The target was a DUF386 domain-containing protein from Oceanispirochaeta: MILDTMAQAARYEAIHPRFKAAFDFIRNTDLSAIEVGRYEIDGTDVFALVQSYPSKAIEEKVFEAHKNYIDIQYIIEGVEMMGYTLPEKLTVQTPYNPEKDCEFYDHAEMTECIVESGTYAIFFPEDPHKPGCTVSGKAASNVKKLVLKIKL

The starting binder was a nanobody: EVQLVESGGGLVQAGGSLRLSCAASGRILDDYLMGWFRQAPGKERTFVARISWSTGSTYYADSVKGRFTISRDNAKNTVYLQMNSLKPEDTAIYYCAAAPASYRGNERDYWGQGTQVTVSS

Backbone model:
Amino acid sequence: MILDTMAQAARYEAIHPRFKAAFDFIRNTDLSAIEVGRYEIDGTDVFALVQSYPSKAIEEKVFEAHKNYIDIQYIIEGVEMMGYTLPEKLTVQTPYNPEKDCEFYDHAEMTECIVESGTYAIFFPEDPHKPGCTVSGKAASNVKKLVLKIKL
Amino acid sequence: EVQLVESGGGLVQAGGSLRLSCAASGRILDDYLMGWFRQAPGKERTFVARISWSTGSTYYADSVKGRFTISRDNAKNTVYLQMNSLKPEDTAIYYCAAAPASYRGNERDYWGQGTQVTVSS
């Protein structure tokens, strides 16, 4: 997994041909004005989900992973904690759903990554993550988030 | 739309038991987590327990582990909280909730209006 800012985004464009299209969407879009929804960037190969929600307690959330897409999760407004752990530490809670490209896992000991407005995390298929958590010791935050999906 | 209605709250002596029910109207999707939360007077709402709607996998707050049991009956569209060995610190309004495990579009959270549980010493 990667945690970084847009200032460093160009270095990750060498990882996969489609990363540039995903980061260019961030560069070229008025994210403060974008509405919740799904946006096609390159058909189903690169698309964005814009989400808005209150952050939740760690205990309410589950780990998730994806098989067919890389996630770039960019925080537009607010702040959340995204939990990260190695896949071998996890137990399947909800089996893989190919329609949603998602598998869910029970809680395990994790690294807490605080992701603030203007920062992003990159999660590859081997990077299970628990997004949308309230930062420990803080009140819930209203989060506006961009999730860029990059097909492998 | 899903509506959640809690029942089974009341007054109970310390060491006693209560069973809360949460009846859902409308379809609960397979990737939803059903849960119980509580709010003591003057405190923030806190997590109690959750259950996966599809698999029945459970998770509990440390403060209730071993005393409370969450369960579901998919055929009755209902979630339960069996509360045993009740303590005065369990006194709160108990809320039922349903939320998607992951937000992927227009998924939304659902909350009940709550049921009061009072544990007297």
């Amino acid at each position: 997994m990667i945690l970084d800012t847009m200032a460093q985004a160009a270095r990750y464009e060498a990882i996969h041909p489609r990363f540039k299209a995903a980061f260019d969407f961030i560069r070229n879009t008025d994210l403060s004005a974008i509405e919740v929804g799904r946006y096609e960037i390159d058909g189903t190969d690169v698309f964005a989900l814009v989400q808005s929600y209150p952050s939740k307690a760690i205990e309410e959330k589950v780990f998730e992973a994806h098989k067919n897409y890389i996630d770039i999760q960019y925080i537009i407004e607010g702040v959340e904690m995204m939990g990260y752990t190695l896949p071998e530490k996890l137990t399947v809670q909800t089996p893989y759903n190919p329609e949603k490209d998602c598998e869910f896992y029970d809680h395990a000991e994790m690294t807490e990554c605080i992701v603030e407005s203007g920062t992003y995390a990159i999660f590859f298929p081997e990077d299970p993550h628990k997004p949308g958590c309230t930062v420990s010791g803080k009140a819930a935050s209203n989060v506006k988030k961009l999730v860029l999906k990059i097909k492998l | 739309e899903v509506q959640l209605v809690e029942s089974g709250g009341g007054l109970v002596q310390a060491g006693g038991s209560l069973r809360l029910s949460c009846a859902a109207s409308g379809r609960i999707l397979d990737d939803y987590l059903m849960g119980w939360f509580r709010q003591a007077p003057g405190k923030e709402r806190t997590f109690v327990a959750r259950i996966s709607w599809s698999t029945g996998s459970t998770y509990y707050a440390d403060s209730v582990k071993g005393r409370f049991t969450i369960s579901r009956d998919n055929a009755k569209n209902t979630v339960y909280l069996q509360m045993n060995s009740l303590k005065p610190e369990d006194t709160a309004i108990y809320y039922c909730a349903a939320a998607p495990a992951s937000y992927r579009g227009n998924e939304r959270d659902y909350w009940g209006q709550g049921t009061q549980v009072t544990v007297s010493s």

Residues are numbered sequentially along each chain, not by an antibody scheme. All structures and binding changes described here came from computation, with nothing measured at the bench.

The site combined strands, loops and a short helix. The binder's framework residues F37 and F47, with R50 and Y59 of CDR2, gathered around the target's helical E59 and E60, while CDR2 also hydrogen-bonded to target Q93 and D106. CDR3 lay against target Q51, Y53, E64 and F104. Salt bridges joined binder D31 to target K100 and binder D109 to target K56. Each mutant was compared with the parent, the best design up to that point.

S52H/S102R ranked far worse than the starting design. In the parent, binder S52 sat at the edge of target Q93 and T94, and S102 hydrogen-bonded to target E64 while resting against target F104. The mutant could not be placed reliably, so its contacts are unknown. Two larger side chains may have crowded the interface.

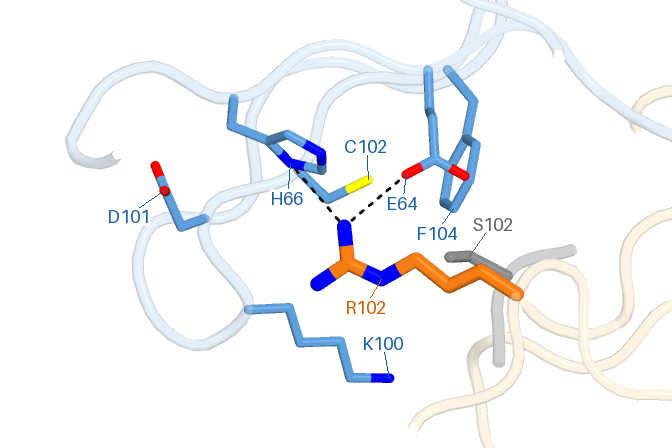
S102R near target E64, H66 and F104, with the old side chain in gray, the new one in orange and target residues in blue. Dashes in these pictures mark polar contacts in a single prediction; the text follows the consensus of the predictions, so the two can differ.

S57T/Y103R/R104K left the prediction essentially unchanged. Binder T57 exchanged a hydrogen bond to target D106 for contact with target Q93. R103 kept the backbone bond to target Q51 but put a positive charge beside target K56, and K104 only grazed the surface. The original side chains may have contributed little, or gains and losses may have cancelled.

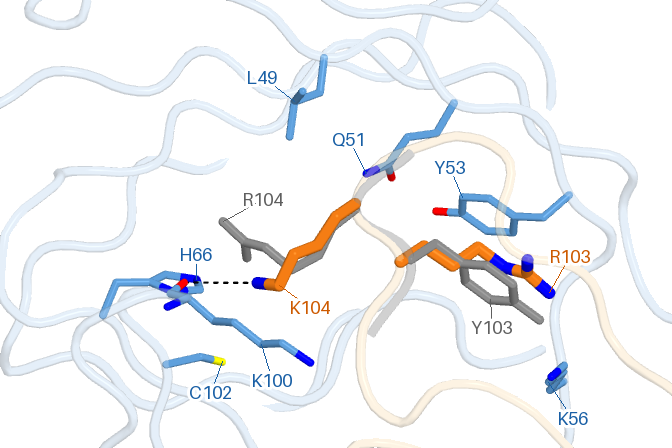
Y103R and R104K near target Q51, Y53, K56 and K100.

S54I also ranked level with the parent. Serine and isoleucine alike only brushed target T94, so the added hydrophobic bulk in CDR2 apparently found little to bury.

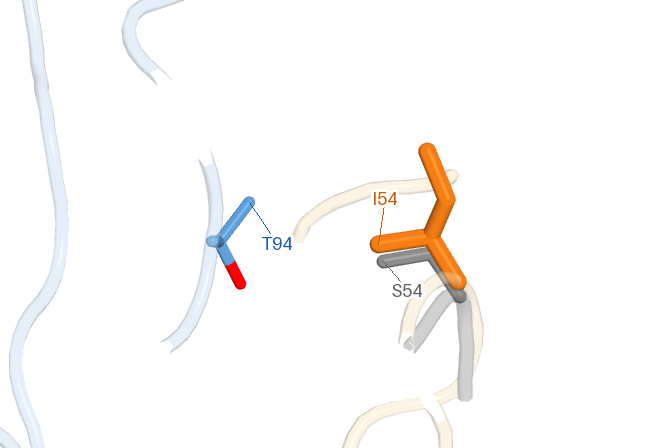
S54I beside target T94.

A101L/Y103S/R104E was predicted to strengthen binding and became the parent. Where alanine had reached only target F104, binder L101 also touched V62 and T94, a patch well suited to a branched hydrocarbon. S103 gave up tyrosine's contacts with target Y53 and K56 but bonded to target E64, whose bond with binder S102 disappeared. Binder E104, replacing an arginine that had leaned on target K100, formed a salt bridge with target K149 and a hydrogen bond to H66. It also approached the acidic E64 and D71, where the neighbouring lysine may have eased the repulsion. Any of these mutations could have contributed to the gain.

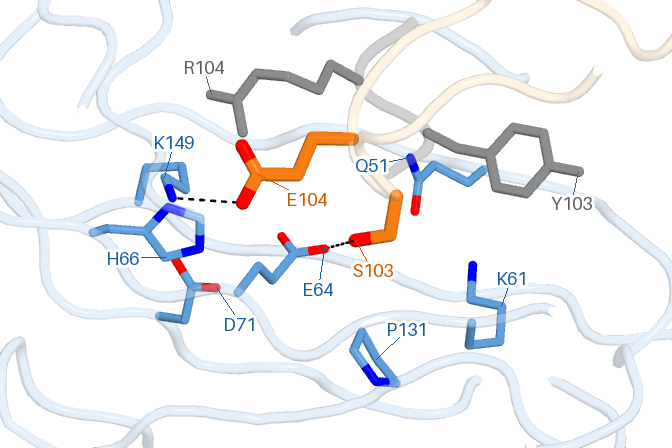
Y103S and R104E among target Q51, E64, H66, D71 and K149.

M34F made no appreciable difference to the ranking and was not kept. Neither side chain at this CDR1 position stayed in contact with the target, consistent with a residue that usually faces the nanobody's core.

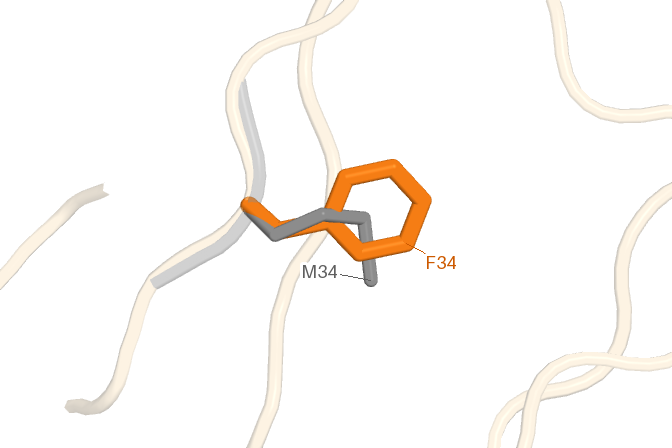
M34F, with no target residue close enough to be drawn.

S52K/S102N/E104W came out far behind in the prediction, with no dependable model of the complex. Tryptophan could not replace the salt bridge from binder E104 to target K149. This mutant also enlarged binder positions 52 and 102, as S52H/S102R had, so several causes were possible.

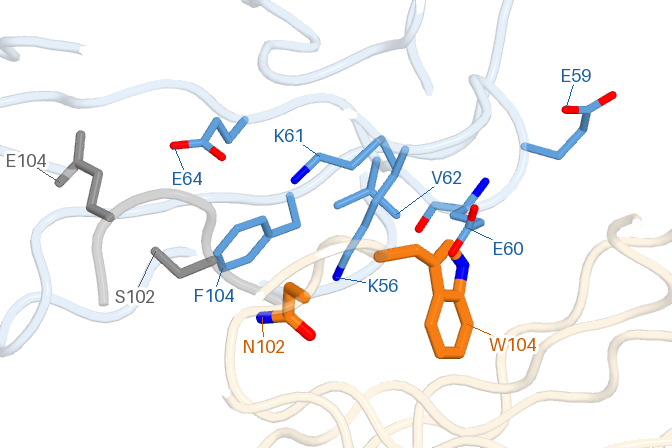
E104W and S102N laid onto the parent's pose, near target E60, K61, V62, E64 and F104.

S103I/E104S was expected to be a weaker binder. Isoleucine rested against target Q51 and Y53, but the bonds from binder S103 to target E64 were gone. Serine at 104 was too short and lacked the charge to engage target H66 and K149. The new nonpolar contact seemed a poor exchange for that polar network.

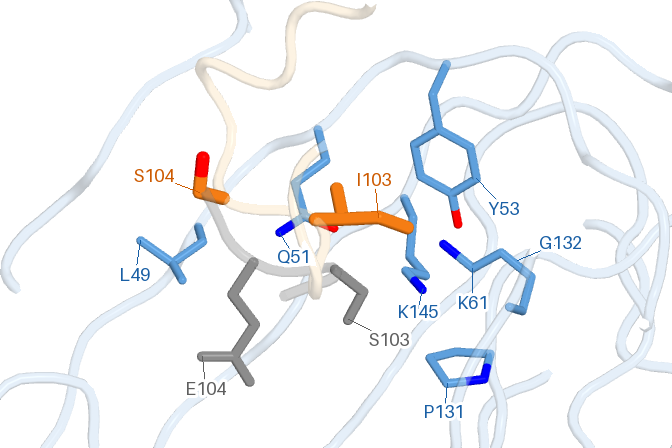
S103I and E104S near target L49, Q51, Y53 and K61.

S52H/T55L/S103R ranked much worse, and its position on the target was uncertain. Binder S52 and T55 had both skimmed target Q93 and T94, and arginine replaced the serine that bonded to target E64. Every mutant so far with a large residue at 52 had lost its pose, suggesting limited room there, although none had tested that change alone.

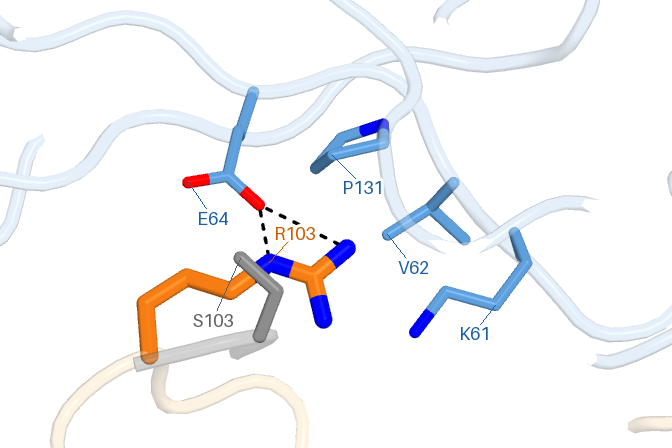
S103R near target K61, V62, E64 and P131.

L101F/S103Y/E104A was predicted to weaken binding sharply. Binder F101 touched the same target residues as leucine, V62, T94 and F104, so the ring found no new partner. Y103 lay against target Q51 and Y53 without bonding to E64, and A104 lost the links to target H66 and K149. Those polar losses were the likeliest cost, though binder S102 also slipped off target F104.

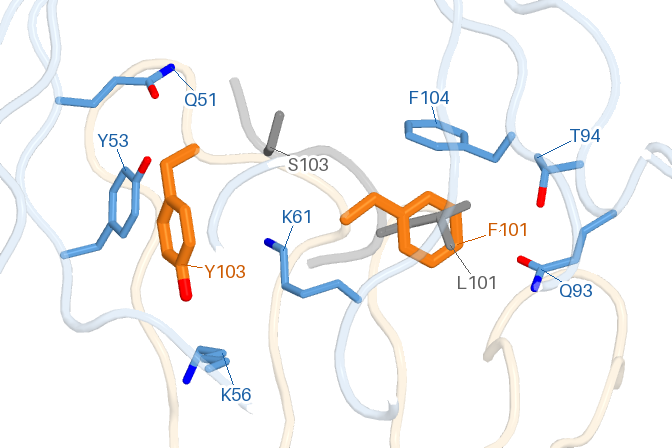
L101F and S103Y near target Q51, Y53, T94 and F104.

S52T came out ahead and was carried forward. Serine had hardly reached target Q93, whereas threonine both hydrogen-bonded to it and nestled against it, and binder L33 made contact with target V62. Threonine adds just a methyl group, which may have filled a small gap and oriented the hydroxyl without the bulk of histidine or lysine.

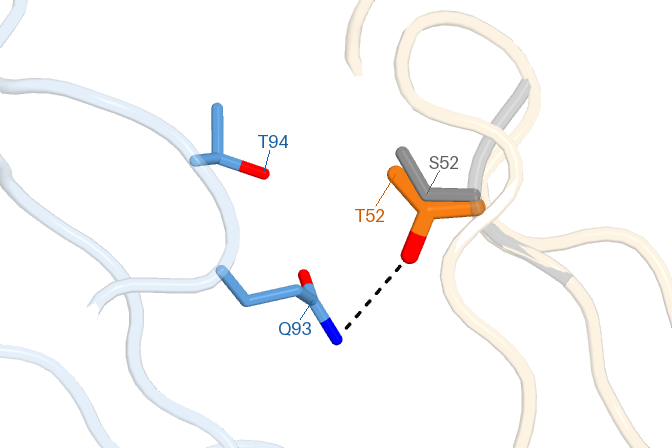
S52T beside target Q93 and T94.

M34F/A99W was expected to be a stronger binder, and both mutations passed into the parent. Alanine at 99 had scarcely met target K56. Tryptophan lay against K56 and E60 and hydrogen-bonded to the E60 backbone, a natural role for a broad ring with an NH donor. Binder F34 still made no lasting contact and had been neutral alone in an earlier parent, making W99 the more probable source of the gain.

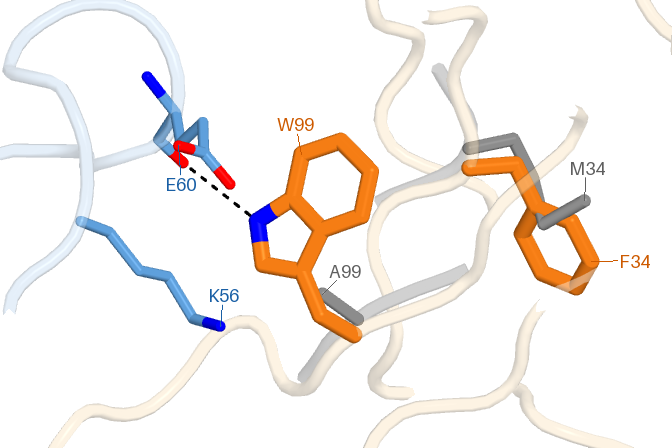
A99W and M34F, with target K56 and E60.

D31F/S103R ranked worse. Binder F31 touched target N97 and K100 but gave up the salt bridge to K100. R103 lost the bonds to target E64 and brought its charge close to target K56. The neighbours shifted too, with binder L101 leaving target T94 and binder E104 losing its backbone bond to Q51. Either mutation could have been costly.

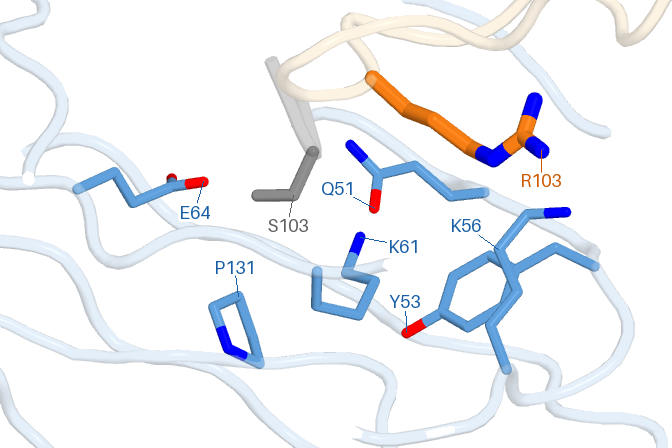
S103R near target Q51, Y53, K56 and E64.

T52S/L101I/E104S fell behind the parent in the prediction. Binder S52 no longer held target Q93, I101 kept target V62 and F104 but missed T94, and S104 lost target H66 and K149. Although unchanged, binder S103 also let go of target E64, and G105 of Q51, hinting that the CDR3 contacts supported one another.

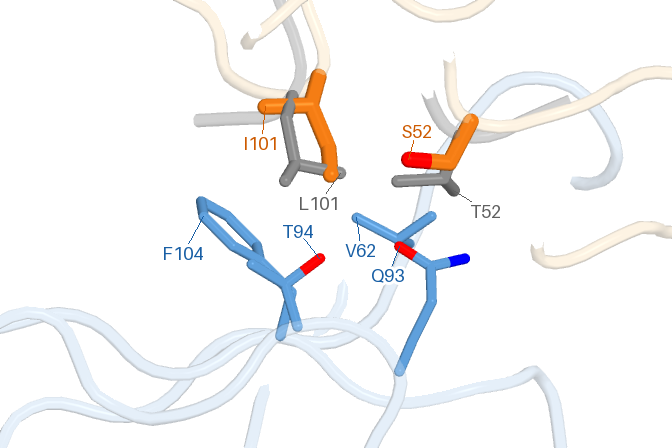
L101I and T52S near target V62, Q93, T94 and F104.

L101A/S103Y, which restored two starting residues, ranked far worse. Alanine retained only target F104, and tyrosine traded the bonds to target E64 for contact with K56. Binder E104 was still present but lost its hydrogen bonds to target Q51 and H66. The glutamate was therefore not sufficient by itself, and may have needed L101, S103 or both to seat it.

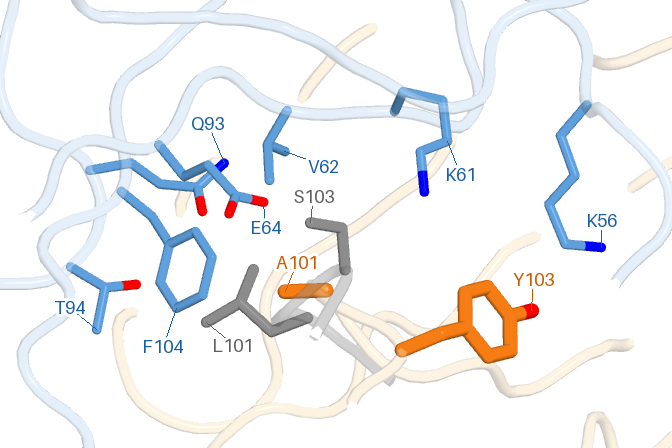
L101A and S103Y near target K56, V62, E64, T94 and F104.

W99I was predicted to weaken binding greatly. Isoleucine still touched target E60 but neither covered K56 nor bonded to the E60 backbone. Binder D109 now lay close to the like-charged target E60, and binder R50 and Y59 lost some of their contact with the helix. This single mutation isolated the value of tryptophan and suggested that its size, ring or donor mattered beyond simple hydrophobicity.

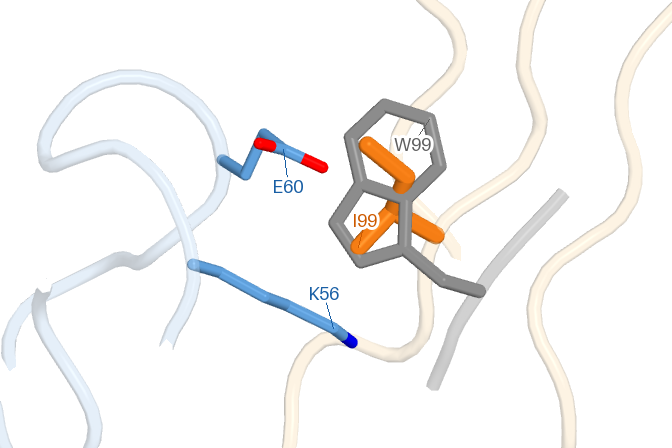
W99I beside target K56 and E60.

Y59N/E104D was expected to bind more weakly. Binder N59 lost the ring's contact with target H107 and only grazed E59. D104 kept the salt bridge to target K149 and stayed near the acidic E64 and D71, but no longer bonded to H66 or Q51. Aspartate, one carbon shorter, may have paid the same repulsion for less reward, though the lost tyrosine could equally explain the result.

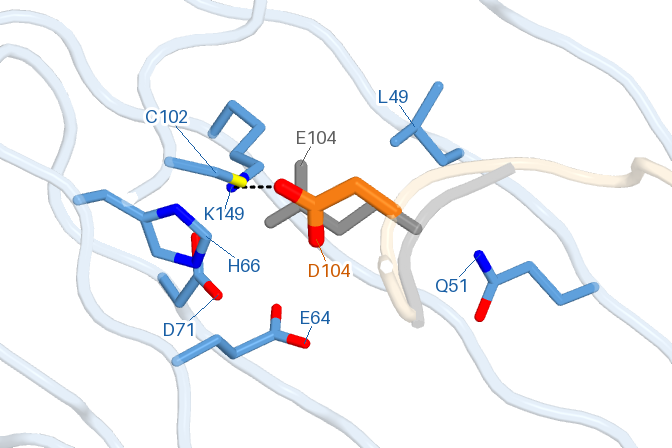
E104D among target Q51, E64, H66, D71 and K149.

L33D/S54Q came out far behind, and no trustworthy placement emerged. In the parent, binder L33 lay at the fringe of target E60, and S54 at the fringe of T94. Since position 54 had tolerated isoleucine, suspicion fell on the new negative charge near the acidic helix, but the contacts could not confirm this.

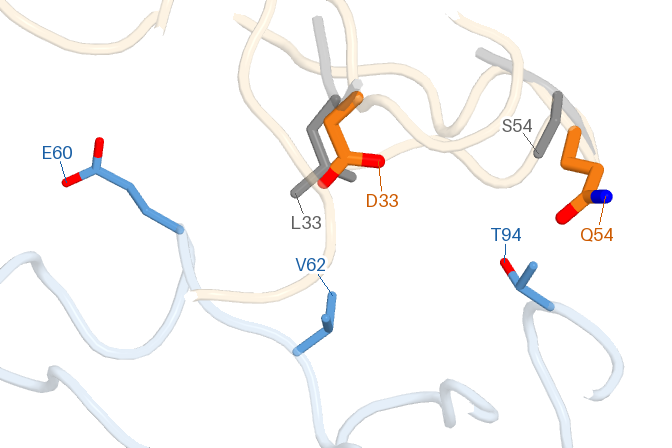
L33D and S54Q near target E60, V62 and T94.

The best design overall was M34F/S52T/A99W/A101L/Y103S/R104E. It ranked far better than the start and had a confidently predicted interface.

Its sequence was: EVQLVESGGGLVQAGGSLRLSCAASGRILDDYLFGWFRQAPGKERTFVARITWSTGSTYYADSVKGRFTISRDNAKNTVYLQMNSLKPEDTAIYYCAAWPLSSEGNERDYWGQGTQVTVSS

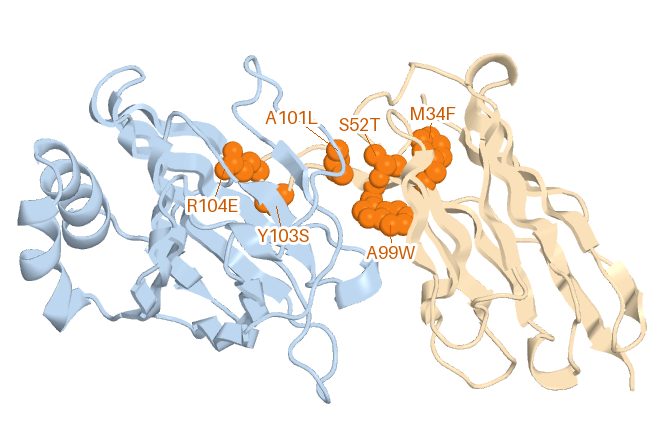
The final complex, with the target in pale blue, the binder in pale orange and side chains that differ from the start as orange spheres.

For this target, the predictions favored a CDR3 that combined close packing with a compact polar network. They preferred tryptophan at binder position 99, against target K56 and E60, and leucine at 101, across target V62, T94 and F104. Serine at 103 supplied a small hydroxyl for target E64, and glutamate at 104 had the charge and reach for target K149 and H66. In CDR2, threonine at 52 suited target Q93. The clearest evidence was for W99 and T52, each tested by a single mutation, while the other positions changed only in groups.

Around this core, the best design retained binder F37, F47, R50 and Y59 on the target's acidic helix, S102 against target F104, and the salt bridges from binder D31 and D109 to target K100 and K56. Binder positions 34 and 54 tolerated the hydrophobic replacements tried singly. The predictions argued against a smaller residue at 99, and against combinations that put a large residue at 52 or 102, replaced S103 with something bulky, shortened or neutralized E104, or placed an acid at 33 near target E60.